Biochemist: The target is an NTF2-related export protein, with this sequence: MECKKEIWQTCGEAFVNQYYQQFDCTNRMGLSSLYSDDACLTWEGTPYRGREAIGAKLVNLPFQRIAHAITEQDCQPTIDSCILIMVFGQLRVDDDPPMAFHQVFMLKCLNGAWACTNDVFRLGIHNIPV

The starting binder is a nanobody of 120 residues: QVQLQESGGGLVQPGGSLRLSCAASGSTIRYYKMGWYRQAPGKQREQVATIYINGETKYADSVKGRFTISRDNAKNTVYLQMNSLKPEDTAVYYCNAVLSPLMGDYENSWGQGTQVTVSS

Predicted structure:
């Protein structure tokens, strides 16, 4: 019996692949087009509301190089037909050591295209070691 | 901008130990690469020790095995444990904080320094 991915997983994976390819390949100017007009990005606890503010934040990050390596991603359909995506992995910025990260996206189908309406980014950095 | 205040400097005999502290305020140091630098009279400021956001450390060759940098993000403080001190370690020691480029605008902050003098 053939095991097939759910449509939500396929759509979510495609979005994530596009997102980090654009992010890492210095096409951050194009990232704003992946967001809805009224989207919200929370970046390490600071909210940025609307496509313009989100685009400006992402473009103005002052690193020279970044690479994301995805360890796992999970996609869930919501009761209102959105896609919830959770990503975790490692990133490397410039010559710094790699750091763990996680990021959550919410996708909504708007005018026949999937757009990100919510985006939450955190580095895996802790105050108290276990 | 983060504000940094060093303490723990002083006069010590060769072979002695000191522990420097760098207390930070205005922001959590969790988002900062932290470091200690030193400057002896007539010399350029040199890197002594760095502790990255992920806890990895890097040391100047002249201090490896004698100095240990550590951070306590909950106390917003960075330390430099200096053992087996030598006269050539005499300098003003500066705490440095560099904001991760993933957090936003460039930020590179320095403390005012603390004097360490190693002599008989």
């Amino acid at each position: 019996m053939e095991c097939k991915k759910e449509i939500w997983q396929t759509c979510g994976e495609a979005f994530v692949n596009q997102y980090y390819q654009q992010f890492d390949c210095t096409n951050r100017m194009g990232l704003s087009s992946l967001y809805s007009d009224d989207a919200c990005l929370t970046w390490e606890g600071t909210p940025y509301r609307g496509r313009e503010a989100i685009g400006a934040k992402l473009v103005n990050l002052p690193f020279q190089r970044i690479a994301h390596a995805i360890t796992e991603q999970d996609c869930q359909p919501t009761i209102d037909s959105c896609i919830l995506i959770m990503v975790f992995g490692q990133l490397r910025v410039d010559d710094d050591p790699p750091m763990a990260f996680h990021q959550v996206f919410m996708l909504k189908c708007l005018n026949g295209a999937w757009a990100c309406t919510n985006d939450v980014f955190r580095l895996g950095i802790h105050n108290i070691p276990v | 901008q983060v504000q940094l205040q060093e303490s723990g400097g002083g006069l010590v005999q060769p072979g002695g130990s000191l522990r420097l502290s760098c207390a930070a305020s205005g922001s959590t140091i969790r988002y900062y690469k932290m470091g200690w630098y030193r400057q002896a009279p007539g010399k350029q400021r040199e890197q002594v020790a760095t502790i990255y956001i992920n806890g990895e450390t890097k040391y100047a060759d002249s201090v490896k095995g004698r100095f240990t940098i550590s951070r306590d993000n909950a106390k917003n403080t960075v330390y430099l444990q200096m053992n087996s001190l030598k006269p050539e370690d005499t300098a003003v020691y500066y705490c440095n904080a560099v904001l991760s480029p993933l957090m936003g605008d460039y930020e590179n902050s320095w403390g005012q320094g603390t004097q360490v003098t190693v002599s008989s």

Where does it sit?

Structural biologist: On a site with a hydrophobic patch, formed by the target's strand residues W43, I66, L91, V93, M99, F121 and L123 together with loop residues P62 and F63. Around it lie E44, the helical K57, a loop carrying D96 to P98, and the tail from I125 to I128. Numbering is sequential along each chain, rather than by an antibody scheme. All the structures and outcomes here are computed, not measured.

Biochemist: Take the starting design as the current lead. The binder's K33, in CDR1, only grazes the target's D96. What is the expected effect of K33E on binding?

Structural biologist: It is expected to diminish binding. E33 puts a negative charge near D96, and repulsion between the carboxylates is the likely cost.

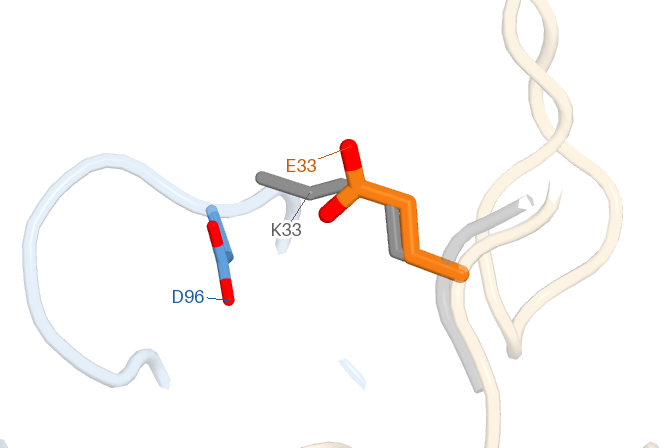
K33E beside the target's D96, with the old side chain in gray, the new one in orange and target residues in blue. Here and below, any dashes link polar atoms that lie close in one sampled model; a bond that most other predictions lack is treated as absent in the text.

Biochemist: The next candidate combines K33P, N54D and L102P. The binder's N54, in CDR2, hydrogen-bonds to the backbone of target P98. Its L102, in CDR3, makes a backbone hydrogen bond to target W43 and rests against F63, L91, V93 and L123. Does it gain or lose affinity?

Structural biologist: It is predicted to lose a great deal, and no reliable binding pose emerges. Proline lacks a backbone NH and restricts the loop, so it could disrupt the grip at 102, but the three mutations can't be separated.

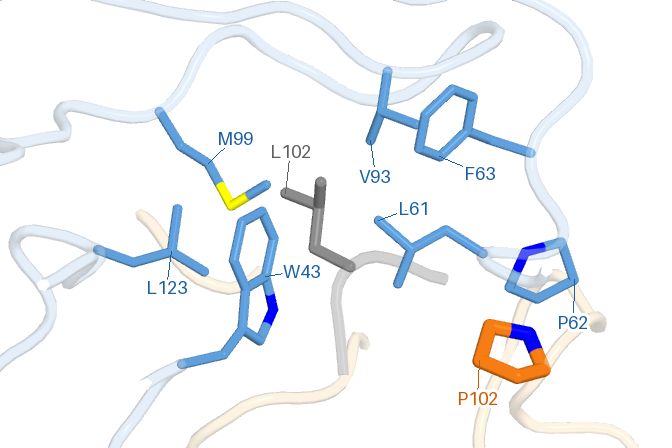
L102P, with the variant laid onto the earlier design's pose, among target residues including W43, F63, V93 and L123.

Biochemist: The binder's Y31, in CDR1, lies against target E44 and hydrogen-bonds to it, while its Y52 and E56, in CDR2, lean on target P97. Are Y31I, Y52F and E56D together affinity-enhancing or affinity-reducing?

Structural biologist: Expected to be reducing, and the pose shifts. I31 leaves E44 and just brushes the target's I125 and N127. F52 meets D96 and P97, and D56 stays on P97. The binder's T28 and I29 pick up backbone hydrogen bonds to N127, and I29 touches I128. However, its I53 comes off M99, and its N54 and framework N73 lose hydrogen bonds to the backbones of P98 and H126. The new contacts apparently don't repay those losses.

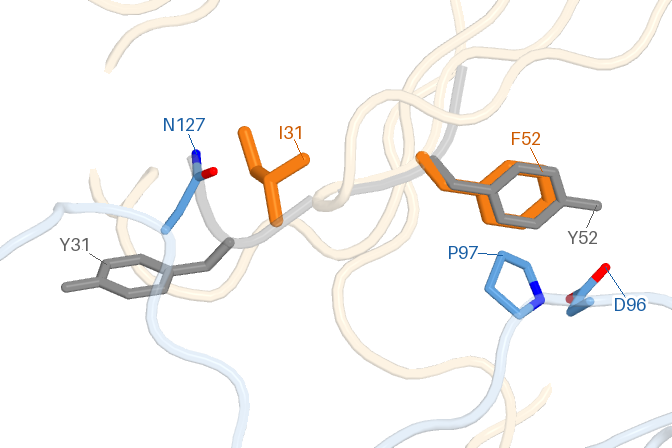
Y31I and Y52F near the target's D96, P97 and N127, with the old binder laid onto the new pose.

Biochemist: The binder's P101, in CDR3, nestles against target P62, F63 and V93. Up, down or flat after P101I?

Structural biologist: Sharply down in the prediction, with no dependable pose. Isoleucine is hydrophobic too, so that property alone seems insufficient. Proline's compact ring probably both fits the surface and holds the loop in shape.

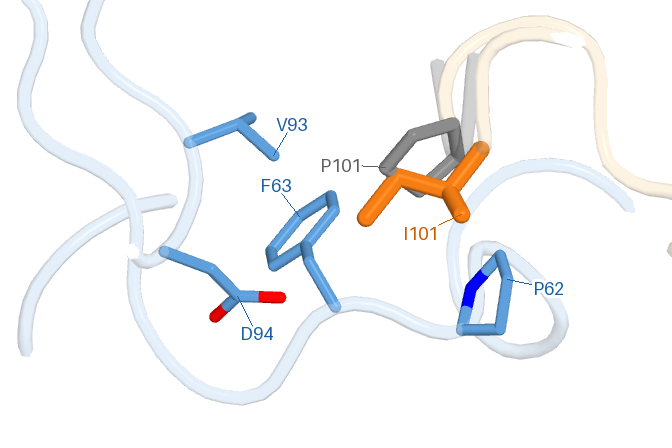
P101I beside the target's P62, F63, V93 and D94.

Biochemist: The binder's M103, also in CDR3, lies on target E44, and its backbone hydrogen-bonds to K57. What should M103N do to binding?

Structural biologist: It is expected to weaken it. N103 hardly reaches E44 or L123, and the bond to K57 is gone. A short polar side chain probably can't supply the nonpolar packing that steadies this part of the loop.

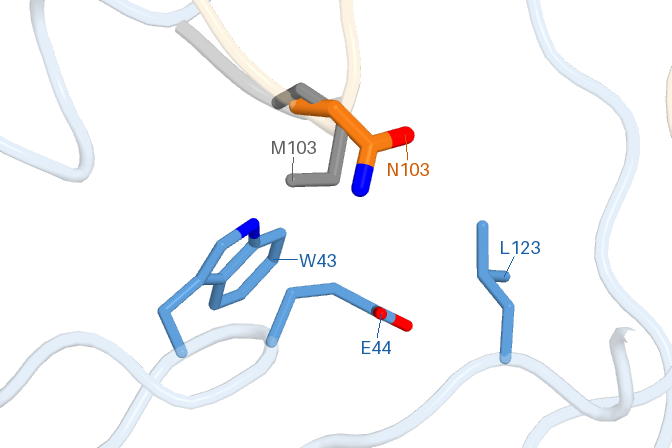
M103N near the target's W43, E44 and L123.

Biochemist: The binder's R30, in CDR1, rests on target I125 but sits near the like charge of R122. Does R30W gain or lose affinity?

Structural biologist: Neither; predicted affinity is about the same, so the current lead stays. W30 settles against the target's N127, while the binder's N73 loses its hold on H126 and N127. Relief from the charge repulsion may be offset by the lost contacts.

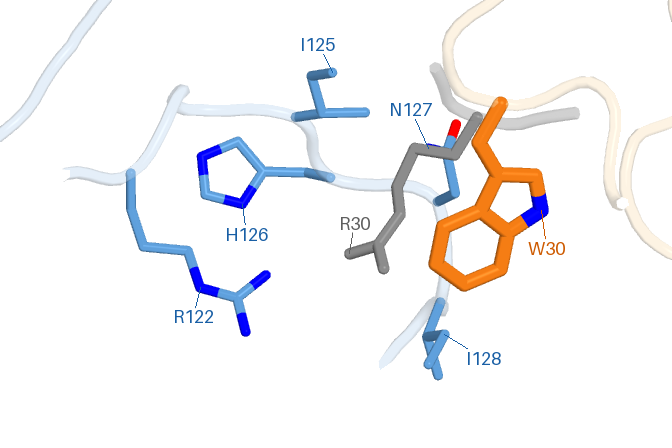
R30W by the target's R122 and its tail from I125 to I128.

Biochemist: Back to the binder's Y52, which covers target P97. Is Y52G enhancing or reducing?

Structural biologist: Expected to be reducing. G52 makes no lasting contact with the target. Aromatic rings stack well on proline, and losing that surface is the likely reason, though glycine may also loosen CDR2.

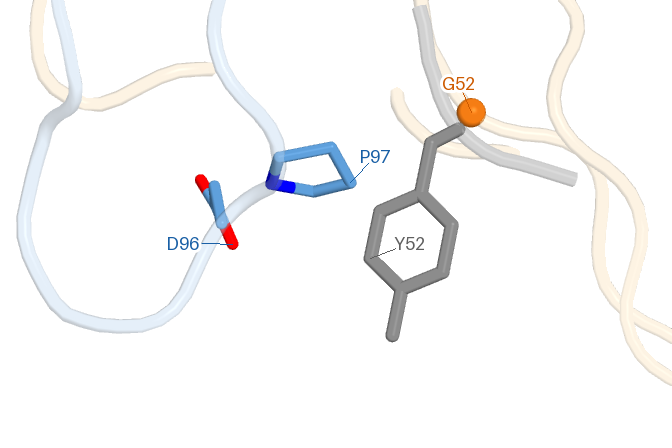
Y52G beside the target's D96 and P97.

Biochemist: Now R30E, Y31K and L102D together, replacing the binder residues on target I125, E44 and the hydrophobic patch, respectively. Which way does binding go?

Structural biologist: Far down, by prediction, and the complex has no convincing pose. Burying aspartate among nonpolar side chains would be costly, which makes L102D a plausible cause, though the CDR1 mutations could contribute.

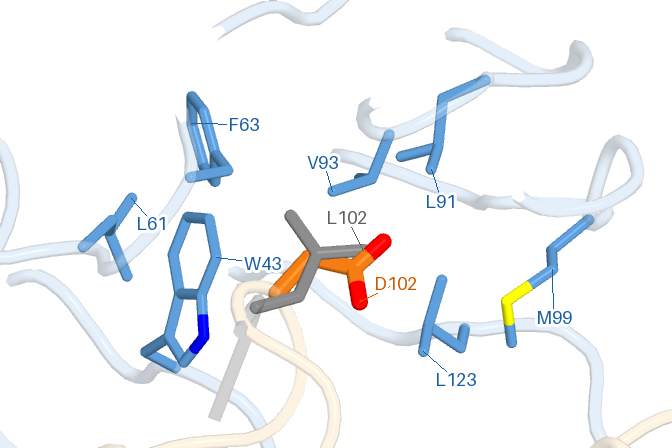
L102D among target residues including W43, F63, L91, V93 and L123.

Biochemist: What is the expected effect of L102S alone, replacing the binder's leucine on that same patch?

Structural biologist: It is expected to diminish binding greatly, again without a trustworthy pose. Here the position is isolated. Serine could still offer a backbone hydrogen bond to W43, so the loss suggests that the nonpolar side chain is what anchors the loop.

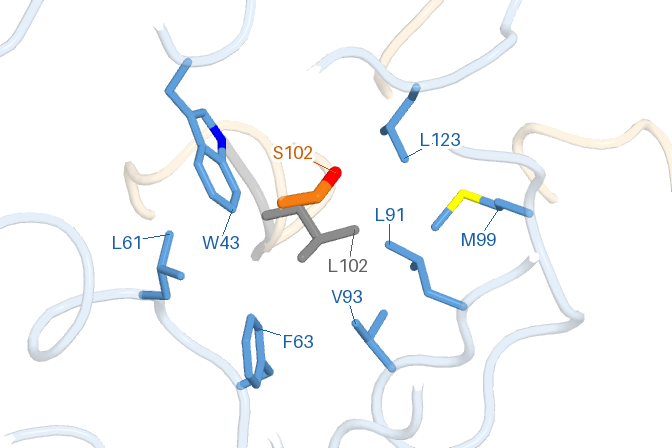
L102S facing target residues including W43, F63, L91, V93 and L123.

Biochemist: Consider E56L, L102F and Y106W. The binder's E56 touches target P97, L102 sits in the patch, and Y106, in CDR3, skims P62. Is affinity gained or lost?

Structural biologist: The prediction is that it is lost. L56 stays on P97, and W106 has no stable contact. F102 keeps leucine's contacts and adds packing against W43, I66, M99 and F121. Yet the binder's Y31 stops packing on E44, M103 loses its bond to K57, and N73 trades its bond to H126 for one to N127. The larger ring may displace its neighbours, although the other mutations could share responsibility. Touching more of the target needn't improve the whole interface.

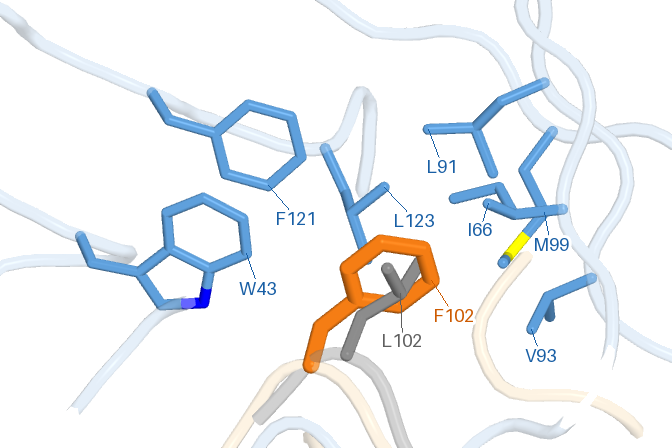
L102F among the target's W43, I66, L91, V93, M99, F121 and L123.

Biochemist: Next are Y52H, P101D and G104R. The binder's Y52 lies on target P97, P101 on P62, F63 and V93, and G104, in CDR3, lightly touches K57, L61 and P62. Enhancing or reducing?

Structural biologist: Expected to be strongly reducing, with no credible pose. Aspartate would face a nonpolar surface without proline's rigidity, and arginine would bring bulk and positive charge near K57. Either could hurt, and so could the histidine.

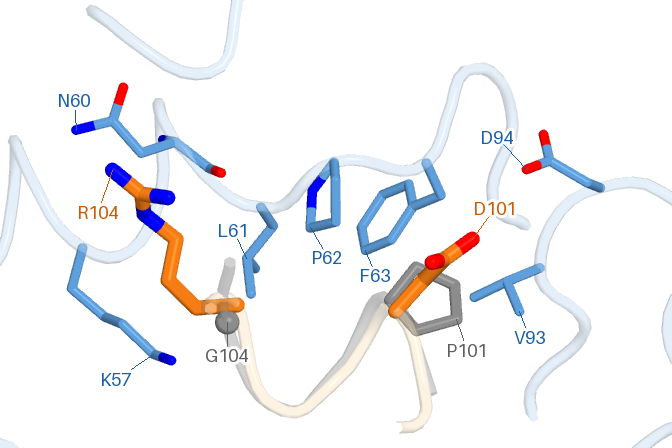
P101D and G104R near target residues including K57, L61, P62, F63 and V93.

Biochemist: What about R30N, K33R and D105R? The binder's R30 is on target I125 and near R122, K33 grazes D96, and D105, in CDR3, grazes P62. Up, down or flat?

Structural biologist: Essentially flat in the prediction, so none is kept. N30 lies against I125 and N127, R33 forms a salt bridge with D96, and R105 still only brushes P62. The binder's N73 loses its bond to H126. Gains and losses may cancel, and an exposed salt bridge is often worth little.

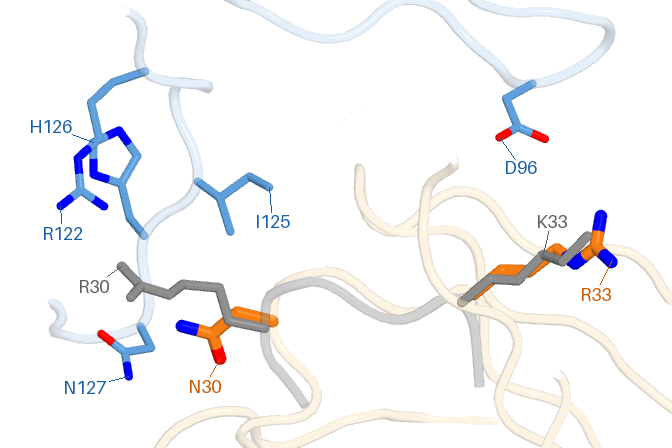
R30N and K33R with the target's D96, R122, I125, H126 and N127.

Biochemist: How is P101Y expected to affect binding, with an aromatic ring replacing the binder's proline against target P62, F63 and V93?

Structural biologist: It is expected to diminish it severely. Y101 keeps P62 and F63 but misses V93. The binder's N54 gains contact with M99, while N73 and M103 lose their hydrogen bonds to H126 and K57. As with the other replacements here, proline's size and backbone constraint seem hard to reproduce.

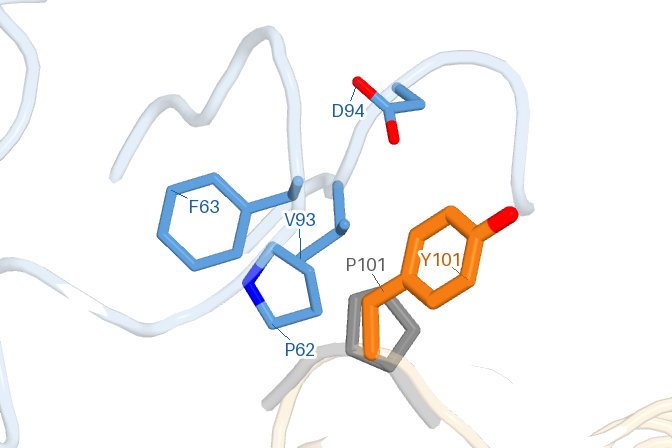
P101Y beside the target's P62, F63, V93 and D94.

Biochemist: The binder's Y31 both packs against target E44 and hydrogen-bonds to it. Does Y31Q gain or lose affinity?

Structural biologist: Neither; predicted affinity is roughly conserved, and the current lead stands. Q31 keeps a hydrogen bond to E44 without the packing, so the aromatic ring seems dispensable.

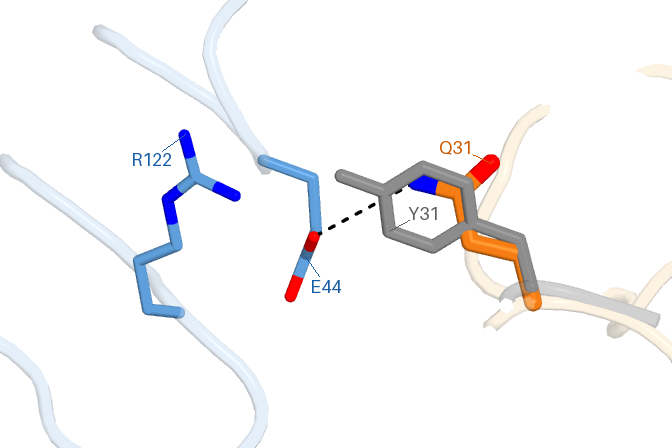
Y31Q near the target's E44 and R122.

Biochemist: Now Y31L, L102V and M103I. The binder's Y31 and M103 both touch target E44, M103 also bonds to K57, and L102 holds W43 and the patch. Enhancing or reducing?

Structural biologist: Expected to be enhancing, and this candidate becomes the current lead. L31 rests on E44 without a hydrogen bond. V102 keeps the backbone bond to W43 and touches L91, V93 and L123, though no longer F63. I103 retains E44 and K57 and adds L123. The binder's R30 also gains a salt bridge with E44 and a hydrogen bond to the backbone of I125. Branching close to the backbone may firm up CDR3, and leucine may leave R30 room to reach E44, but no single mutation can take the credit.

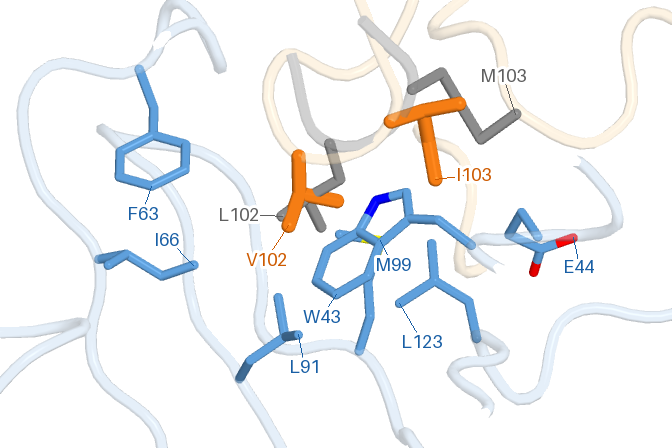
L102V and M103I among target residues including W43, E44, L91 and L123.

Biochemist: In that lead, the binder's I53, in CDR2, sits against target M99 and I125. Which way does binding move with I53L?

Structural biologist: Up, by prediction, so L53 joins the current lead. It touches the same target residues, so the contacts don't explain the gain. Leucine's shape may simply fit better between them.

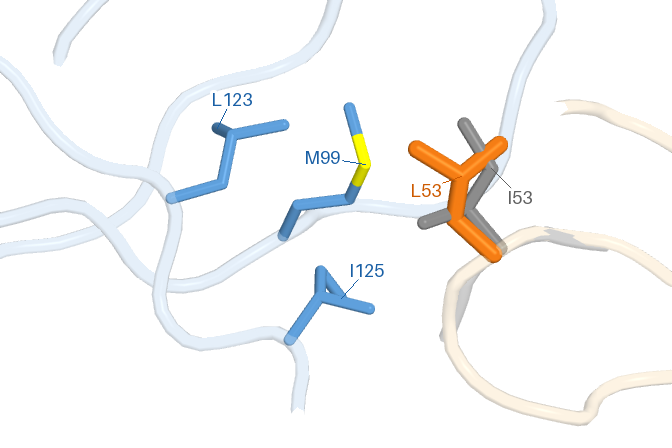
I53L beside the target's M99, L123 and I125.

Biochemist: The binder's K33 has no persistent target contact in the current lead. What is the expected effect of K33R alone?

Structural biologist: It is expected to have little or none, and lysine stays. R33 finds no regular partner either, so the earlier salt bridge to D96 seems to depend on context.

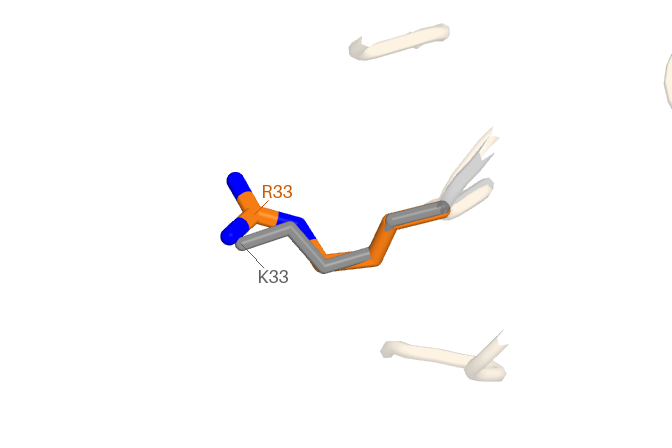
K33R, with no target residue close enough to be drawn.

Biochemist: The binder's I103 lies against target E44 and L123, with its backbone bonded to K57. Does I103L gain or lose affinity?

Structural biologist: It is predicted to lose affinity, so isoleucine stays. L103 keeps E44 and K57 but lets go of L123. Isoleucine's branch probably places nonpolar surface against L123 in a way that leucine, methionine and asparagine don't.

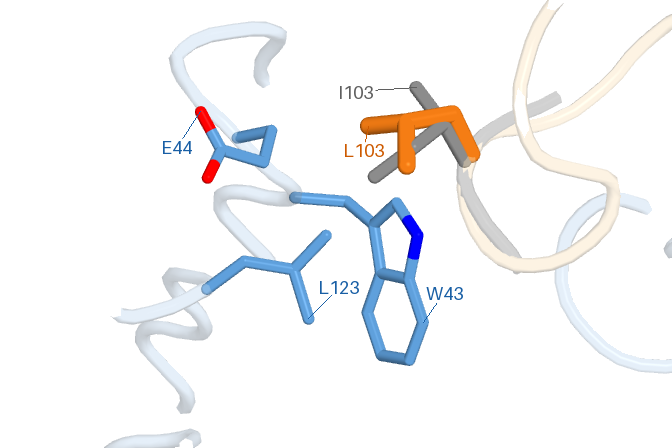
I103L near the target's W43, E44 and L123.

Biochemist: Which design comes out best overall?

Structural biologist: The one carrying Y31L, I53L, L102V and M103I. It is predicted to bind far better than the starting design, with a confidently modelled interface. Its sequence is: QVQLQESGGGLVQPGGSLRLSCAASGSTIRLYKMGWYRQAPGKQREQVATIYLNGETKYADSVKGRFTISRDNAKNTVYLQMNSLKPEDTAVYYCNAVLSPVIGDYENSWGQGTQVTVSS

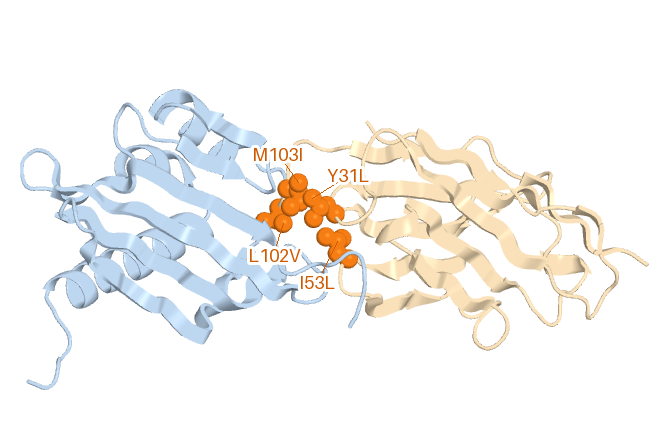
The whole final complex, with the target in pale blue, the binder in pale orange and the side chains that differ from the start as orange spheres.

Biochemist: So what does this target want from a binder?

Structural biologist: The predictions favor a compact, nonpolar CDR3 tip. That means proline at 101 against the target's P62, F63 and V93, a modest aliphatic residue such as valine at 102 against L91 and L123, and isoleucine at 103 against E44 and L123. The backbone at 102 and 103 supplies hydrogen bonds to W43 and K57.

In CDR2, they favor tyrosine at 52 over the target's P97 and leucine at 53 against M99 and I125. The binder's positions 30 and 31 are more tolerant, though the best design has R30 pairing with E44 and L31 resting on it. Its framework N73 holds the target's tail at H126 and N127.

The predictions argue against replacing P101, putting polar residues at 102 or 103, stripping the side chain from 52, or placing an acid at 33 near D96. Extra bulk at 102 is doubtful, and even leucine and isoleucine aren't interchangeable: the models prefer the first at 53 and the second at 103.